# Amino acid replacements in a minibinder against a CHRD domain-containing protein

The target was a CHRD domain-containing protein from Actinomycetota.

Target sequence: MNTRRLVVASLVSGSLALAACGADQDPALEVPDDGASTTTAAGGAAGGPTSAEATFGPIELTGANEIPGPGAEEGIGQAHVYLDTDGSICYDFIGIDGLDVPASAAHIHEGGESEAGPVVLPLETPTEGSLDACVADQAELSARIAENPGGFYVNVHNADFPDGAIRGQLES

Starting binder sequence: QRVDEALIRRVRARAERELAASTDARFRAAAYRVLHRIDLGERNVRALVEFNAQTPSGQRLYARLREVLDQ

The predicted pose of the binder on its target:
């Protein structure tokens, strides 16, 4: 699991020498990261990162992660959370499904893996299963998340699970 | 399944250019997502970009990455 660094692009190297080879021929990739969350201020290359810039995800959202729980037994989905240098917190939900009734709210909460804690950021509700959005002017919360991402989680609520249907920590 | 390392590098380079050129936070976030997943070791970048195109900003980034996906 890599803590730190976010995320960036392909360069064609060596392809000049191999143009005679025909199809796409690659040298070895740069060192890949694990499939776990978290990024770093230095990994992104040209993005101009700060100590607050980071990317978390994929965040696996499940009902088993809810506390008190369980939430929705068949509930699934993914999220990512992005701390941009302009003080925005941006996010997406992808593939929210398995909720018997539509999502009614979504949040970032403060709370560790075994805790339920307060809402710290209301999010747009993923009633259609996928969305993206940003919340401006979040520099203070962004700094708190960057310092301790495992102390925050994303969840989605619905009418059957008003305390939360599916949940995942920003960093596990 | 065969890994296409040149495609990965081209997608990475284009996403970096799009990230550097944009001041739109949602679009920048979509670029960060692609780059982050590649850094975590995603090797099927076509599937990655298609997965991320499920959101409006991911679709806008996909429109820019198509140029290198089809090579």
């Amino acid at each position: 699991m890599n803590t730190r660094r976010l995320v960036v692009a392909s360069l064609v190297s060596g392809s000049l020498a191999l143009a005679a080879c025909g199809a796409d021929q690659d040298p070895a990739l740069e060192v890949p990261d694990d499939g776990a969350s978290t990024t770093t201020a230095a990994g992104g290359a040209a993005g101009g990162p700060t100590s607050a810039e980071a990317t978390f995800g994929p965040i696996e959202l499940t009902g088993a992660n809810e506390i008190p729980g369980p939430g929705a037994e068949e509930g699934i989905g993914q999220a990512h959370v992005y701390l941009d240098t302009d003080g925005s917190i941006c996010y997406d939900f992808i593939g929210i499904d398995g909720l018997d009734v539509p999502a009614s709210a979504a949040h970032i909460h403060e709370g560790g893996e075994s805790e339920a804690g307060p809402v710290v950021l209301p999010l747009e509700t993923p009633t259609e299963g996928s969305l993206d959005a940003c919340v401006a002017d979040q520099a203070e919360l962004s700094a708190r998340i960057a310092e301790n991402p495992g102390g925050f989680y994303v969840n989605v609520h619905n009418a059957d699970f008003p305390d939360g249907a599916i949940r995942g920590q920003l960093e596990s | 399944q065969r890994v296409d390392e040149a495609l990965i590098r081209r997608v990475r380079a284009r996403a970096e250019r799009e990230l550097a050129a944009s001041t739109d936070a949602r679009f920048r976030a979509a670029a960060y997502r692609v780059l982050h997943r590649i850094d975590l070791g995603e090797r099927n970048v076509r599937a990655l970009v298609e997965f991320n195109a499920q959101t409006p900003s991911g679709q806008r980034l996909y429109a820019r990455l198509r140029e290198v996906l089809d090579q």

All structures and binding effects described here are model predictions, and experiments might show otherwise.

## 1. D4S and R37Q

The mutant combining D4S in helix 1 and R37Q in helix 2 was a poorer predicted binder than the starting design, which remained the parent. Binder D4 had made no stable contact, whereas R37 had rested against target P58 and hydrogen-bonded to target H80. Glutamine is shorter and uncharged and may not have sustained these interactions. However, the mutant could not be placed reliably on the target, and neither replacement was tested alone.

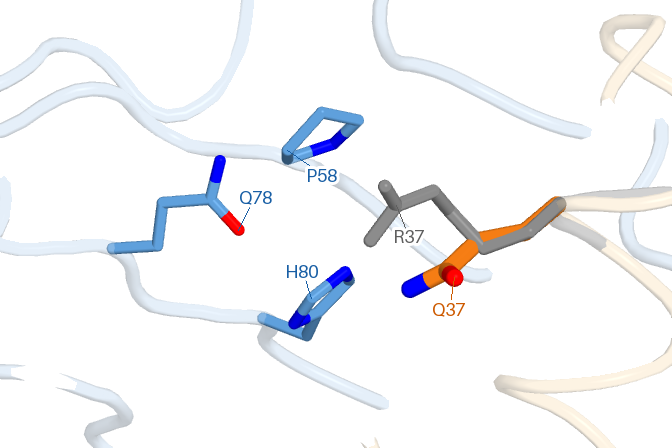
R37Q near target P58, Q78 and H80, with the mutant overlaid on the parent, the old side chain in gray, the new one in orange and target residues in blue. Here and below, any dashes link polar atoms that lie close in one sampled model; the text counts only contacts that most of the models share.

## 2. E16Y and A29E

With E16Y in helix 1 and A29E in helix 2, computed binding went down sharply, and the parent was kept. Binder E16 had no persistent target partner, while the small A29 lay against target Y82. A larger, charged glutamate might fit poorly against that ring, but this remained conjecture, since two residues changed and no dependable model of the complex emerged.

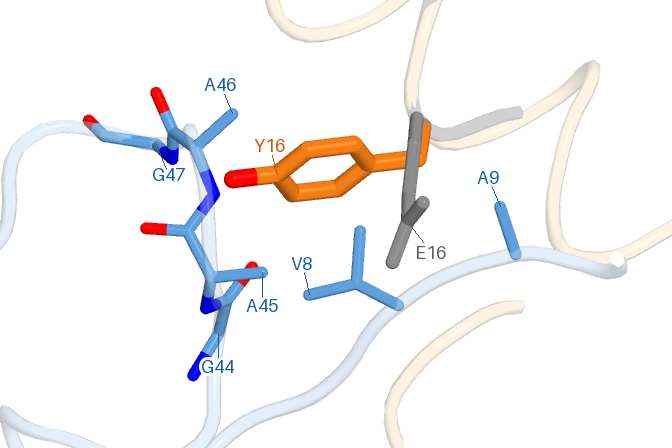
E16Y, with the mutant overlaid on the parent, near target V8, A9 and G44 to G47.

## 3. Y32R

The Y32R mutant, altered in helix 2, was predicted to bind much better and became the parent. The tyrosine had only leaned against target Y82. Arginine preserved that contact, reached target E53, hydrogen-bonded to the backbone of target A54 and L83, and formed a salt bridge with target D84, while the binder shifted on the target. Arginine probably suited this site because its aliphatic stem could lie along the aromatic ring while its positive tip engaged backbone oxygens and a carboxylate.

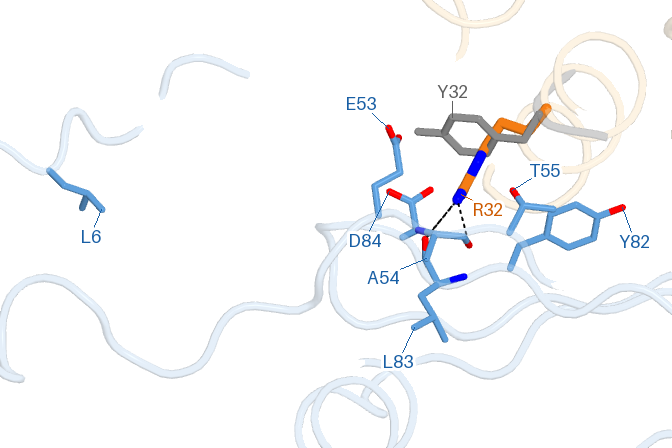
Y32R with target residues including E53, A54, Y82, L83 and D84.

## 4. R26Y and F51Q

Introducing R26Y in helix 2 together with F51Q in helix 3 was expected to hurt binding greatly, and neither was retained. Binder Y26 kept the arginine's contacts with target A133 and C134 and also met target D132. Binder Q51 hydrogen-bonded to target Q78 but gave up the phenylalanine's packing against Q78 and I94. Elsewhere, binder R33 no longer packed against target D92, nor binder T55 against target I94. Reduced nonpolar contact around I94 was a plausible cause, although R26Y may also have contributed.

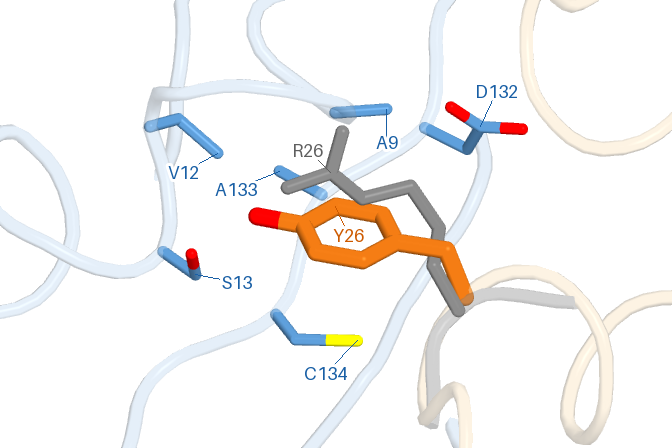
R26Y with target residues including D132, A133 and C134, the parent binder being overlaid on the mutant.

## 5. P56E

P56E, in helix 4, left computed binding essentially unchanged and was not adopted. The proline had only grazed target L131 and D132, and the glutamate made similarly marginal contact with D132. This peripheral placement probably explained why an added negative charge was tolerated near an acidic target residue.

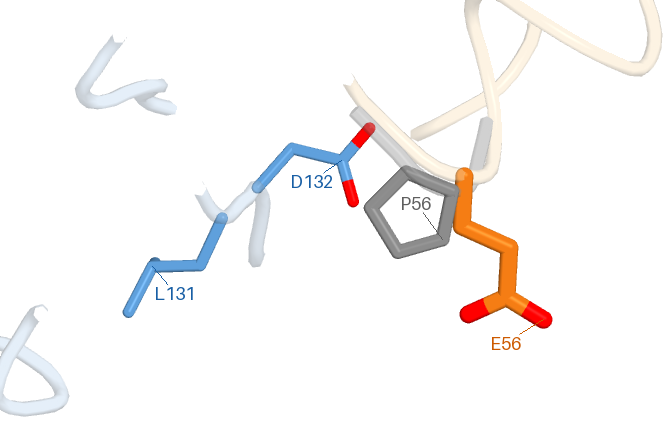
P56E beside target L131 and D132.

## 6. T55S

T55S, in the binder loop between helices 3 and 4, gave a far poorer predicted binder, so the threonine stayed. It had nestled against target I94, L131 and D132 and hydrogen-bonded to D132. Serine, which lacks threonine's methyl group, kept the hydrogen bond but none of the packing. Binder R37 also lost contact with target P58, as did binder Q54 with target I94. A hydroxyl alone therefore appeared insufficient at this position.

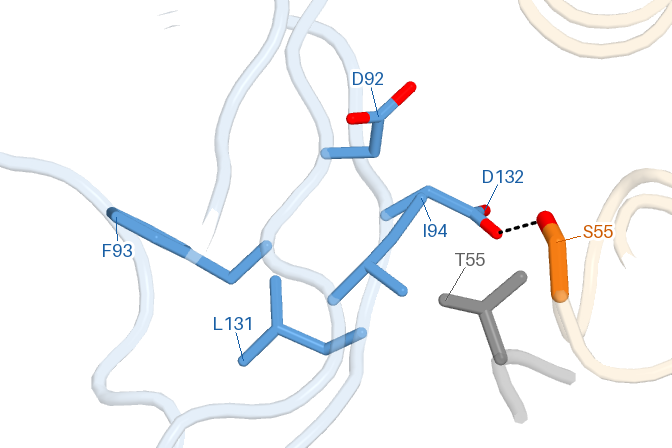
T55S in the binder, with target D92, F93, I94, L131 and D132.

## 7. V3D and F51Y

Computed binding went up with V3D in helix 1 and F51Y in helix 3, and this mutant became the parent, carrying Y32R as well. Binder position 3 had no lasting target contact as either valine or aspartate. At position 51, tyrosine preserved the ring's packing against target Q78 and I94, extended it to target H80, and added a hydrogen bond to Q78. A hydroxylated ring seemed well matched to this mixed polar and nonpolar surface. The contacts pointed to F51Y, but its effect was not separated from that of V3D.

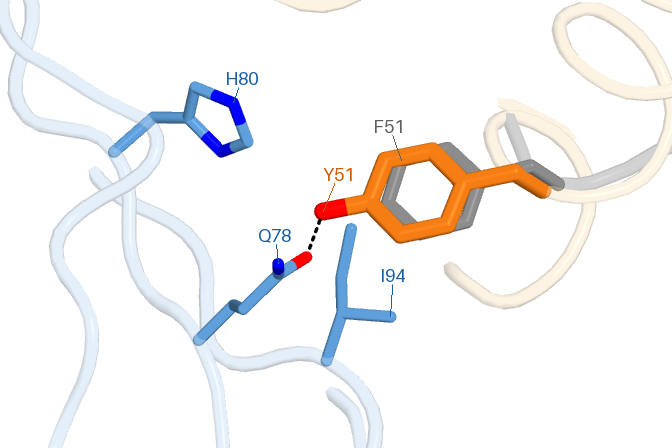
F51Y with target Q78, H80 and I94.

## 8. T55H

The binder loop mutant T55H was predicted to bind much worse than the parent and was discarded. Histidine still lay against target D132 but lost the threonine's hydrogen bond to it, along with the contacts to target I94 and L131. Binder Y51 also stopped packing against target Q78 and H80, and binder R26 against target A133. The imidazole ring may have been too bulky for the site, disturbing the fit on both sides.

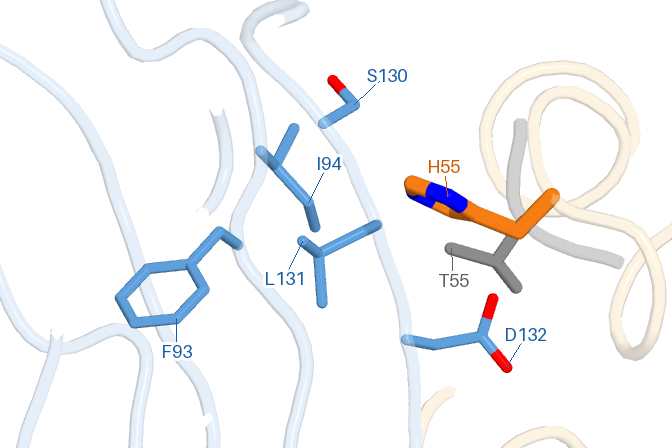
T55H in the binder, with target F93, I94, S130, L131 and D132 and the parent binder overlaid on the mutant.

## 9. T55I

T55I, at the same loop position, was expected to hurt binding, and threonine was again retained. Isoleucine, branched like threonine, packed against target D92, I94 and D132, but it lost L131 and could not form the side-chain hydrogen bond to D132. Packing of binder R33 against target I94, and of binder Y51 against target Q78 and H80, also disappeared. The penalty was smaller than with serine or histidine, both of which had lost I94. Together, these mutants suggested that the site favored a compact branched side chain that also carried a hydroxyl.

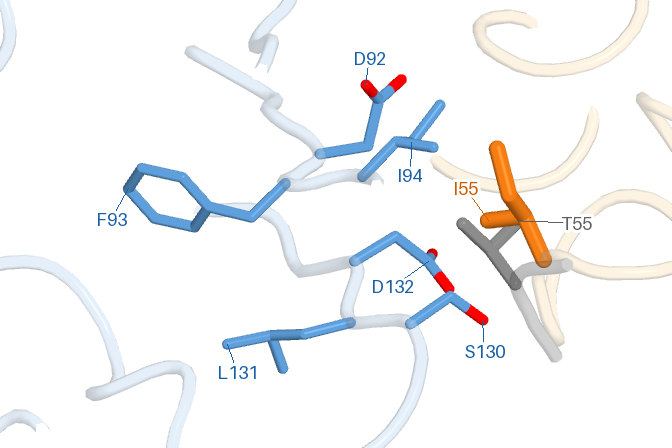
T55I in the binder, with target residues including D92, I94, L131 and D132.

## 10. I8V

The helix 1 mutant I8V was predicted to bind about as well as the parent, which was kept. Neither residue made sustained contact with the target, so trimming this hydrophobic side chain by one carbon presumably had little bearing on the interface.

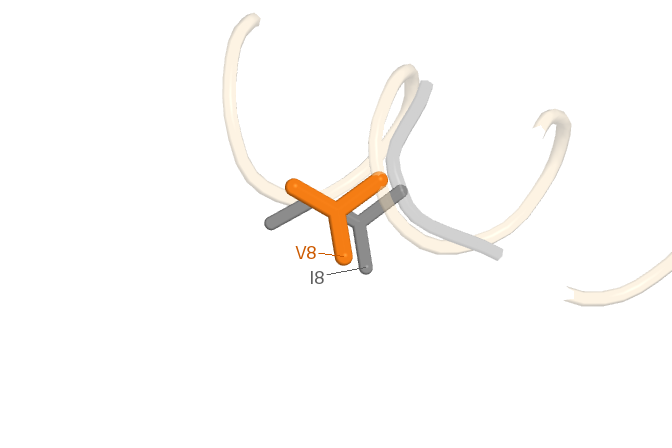
I8V, with no target residue near enough to be shown.

## 11. R33N and R37M

The paired helix 2 replacements R33N and R37M made little difference to computed binding and were not carried forward. Binder R33 had stretched across target H80, Y82, D92 and I94, forming a salt bridge with D92. Asparagine lost D92 and I94 but both packed against and hydrogen-bonded to H80 and Y82. Binder M37 lay against target P58 as the arginine had, and the binder's placement shifted. The new hydrogen bonds may have offset the lost salt bridge; in this combination, at least, neither positive charge was required.

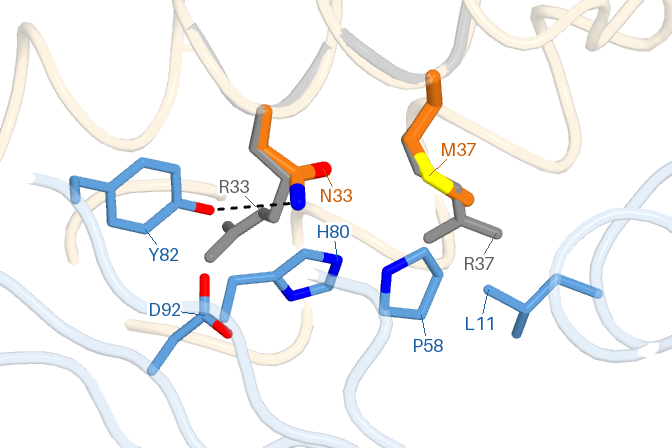
R33N and R37M with target residues including P58, H80, Y82 and D92, the parent binder being overlaid on the mutant.

## 12. P56E

P56E, now tested in the parent containing V3D and F51Y, was again expected neither to help nor to hurt, and the proline remained. As before, light contact with target L131 and D132 gave way to light contact with D132 alone, consistent with a position at the rim of the interface.

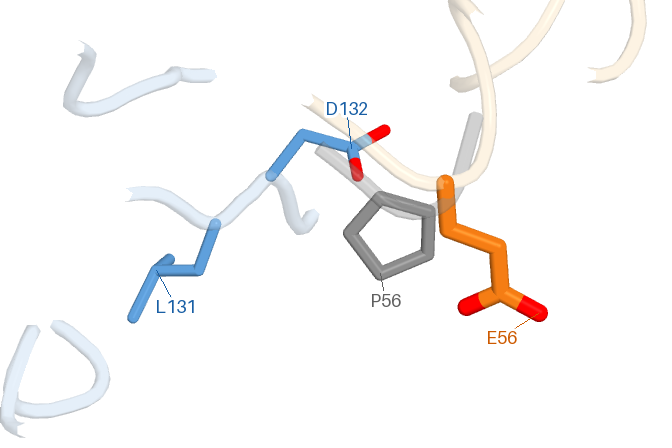
P56E next to target L131 and D132.

## 13. R32F

With R32F in helix 2, computed binding went down steeply, and the arginine was kept. Phenylalanine still packed against target E53 and Y82, but it could supply neither the hydrogen bonds to the backbone of target A54 and L83 nor the salt bridge with target D84. Since the original tyrosine had also fared much worse, the advantage of arginine most likely lay in these polar interactions.

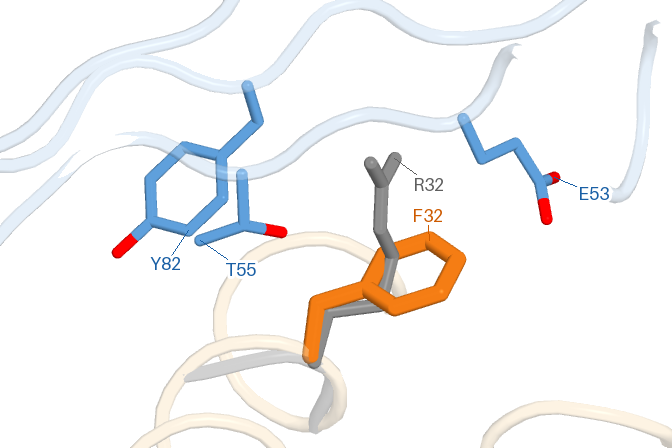
R32F with target E53, T55 and Y82, the parent binder being overlaid on the mutant.

## 14. R33A and Y51A

The mutant bearing R33A in helix 2 and Y51A in helix 3 was a much poorer predicted binder and was set aside. In the parent, both side chains contacted target H80 and I94, with R33 also engaging target Y82 and D92, and Y51 target Q78. Truncating both probably left much of this strand surface uncovered. The mutant's position on the target was too uncertain to confirm this, and the loss could not be apportioned between the replacements.

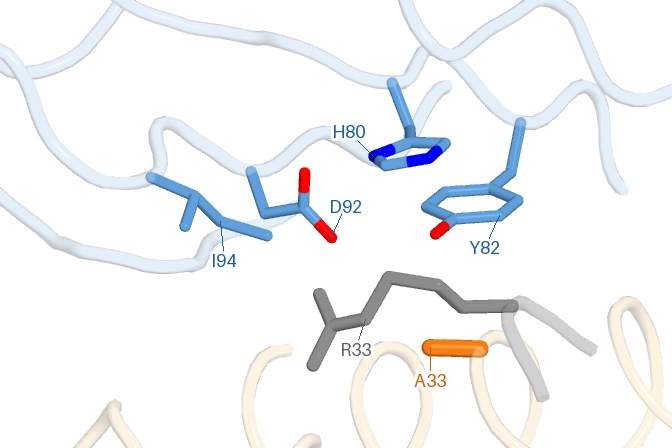
R33A with target H80, Y82, D92 and I94.

## 15. R26H

R26H, in helix 2, was a comparable predicted binder and did not displace the parent. Histidine maintained the arginine's packing against target A133 and C134 and added a hydrogen bond to the C134 backbone. That bond brought no evident gain, and the arginine's charge appeared dispensable here.

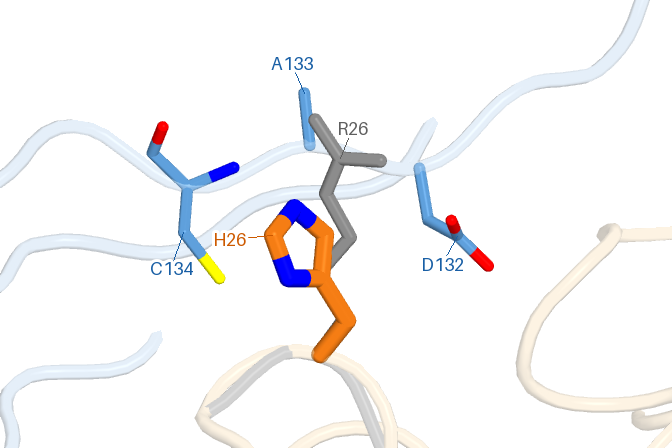
R26H with target D132, A133 and C134, the parent binder being overlaid on the mutant.

## 16. A25I and P56R

Combining A25I in helix 2 with P56R in helix 4 was expected to hurt binding substantially, and the parent was unchanged. Binder A25 had sat against target C134, whereas isoleucine met target C90 instead. Binder R56 only brushed target D132. Binder Q54 gained a hydrogen bond to target S130, but binder R28 lost its salt bridge with target D84, and binder R32 its hydrogen bonds to the backbone of target A54 and L83. The larger residue at position 25 may have displaced helix 2, although an effect of P56R could not be excluded.

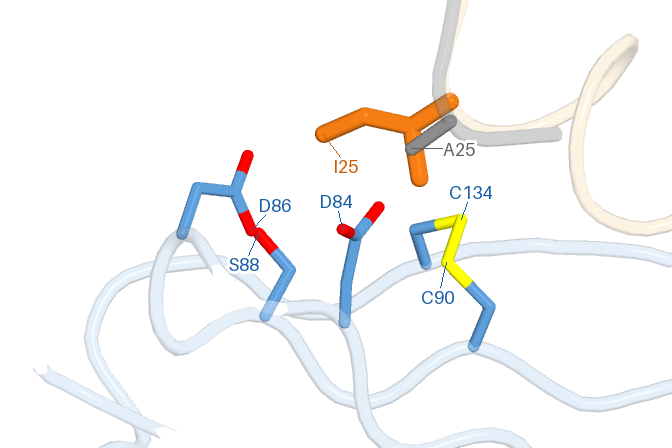
A25I with target residues including D84, S88, C90 and C134.

## 17. R28N and R32V

The helix 2 mutant with R28N and R32V was predicted to bind far worse, so both arginines were retained. In the parent, R28 formed salt bridges with target E53 and D84, while R32 paired with D84 and bonded to the neighboring target backbone. Two short, neutral side chains presumably could not complement this acidic patch. No trustworthy bound arrangement was obtained, and because R32F alone had caused a large loss, the separate importance of R28 remained unresolved.

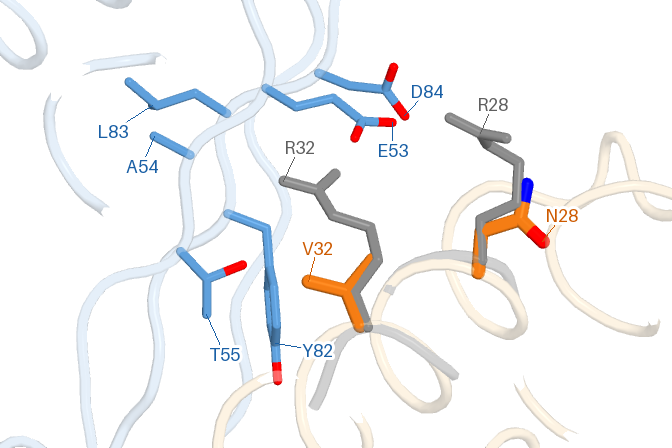
R32V and R28N, with the mutant overlaid on the parent, near target residues including E53, A54, Y82, L83 and D84.

## 18. Y51Q

Y51Q, in helix 3, yielded a poorer predicted binder and was not kept. Glutamine still touched target I94 but lost the tyrosine's hydrogen bond to target Q78 and its packing against Q78 and H80. Binder Q54 gained a hydrogen bond to target S130, yet both it and binder T55 ceased to pack against I94. As in mutant 4, removing the ring appeared to loosen the contacts around I94, in a way that a flexible amide did not make up for.

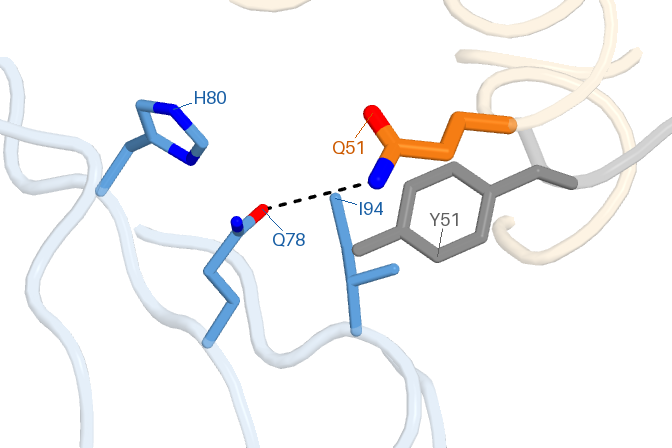
Y51Q with target Q78, H80 and I94.

## Final design and preferences of the target

The best design was mutant 7, which carried V3D, Y32R and F51Y. It was predicted to bind far better than the starting design, and its interface was modelled with confidence.

Final binder sequence: QRDDEALIRRVRARAERELAASTDARFRAAARRVLHRIDLGERNVRALVEYNAQTPSGQRLYARLREVLDQ

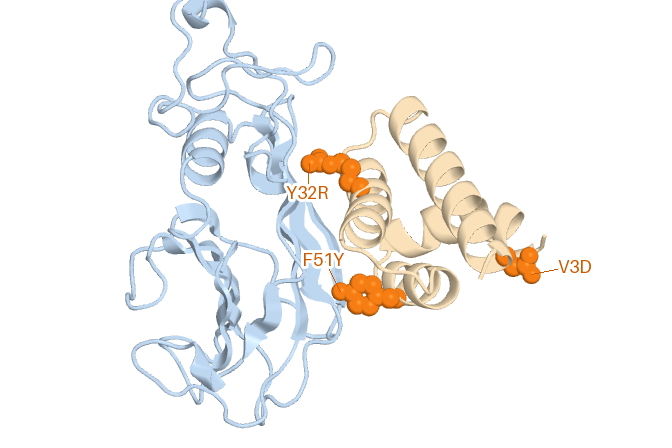
The final complex, with the target in pale blue, the binder in pale orange and side chains differing from the start as orange spheres.

The predictions favored three features most clearly. Binder position 32 called for arginine, which lay along target Y82 while bonding to D84 and the backbone of A54 and L83. Position 51 favored an aromatic ring over target Q78 and I94, with the best design's tyrosine also reaching H80 and hydrogen-bonding to Q78. Position 55 favored threonine, which combined close packing near target I94 and L131 with a hydrogen bond to D132.

Around these, binder R28 paired with target E53 and D84, H36 contacted target T55 and the G57 backbone, Q54 rested on target I94, and S57 hydrogen-bonded to target D132, though none was varied alone. There was more latitude at binder positions 8, 26 and 56, which accepted valine, histidine and glutamate respectively, and at 33 and 37, which accepted asparagine and methionine together.

The predictions argued against aromatic residues at position 32, glutamine at 51, serine, histidine or isoleucine at 55, and truncating 33 and 51 together. More tentatively, since the evidence came from double mutants, they favored keeping small residues at 25 and 29, where helix 2 lay against target C134 and Y82.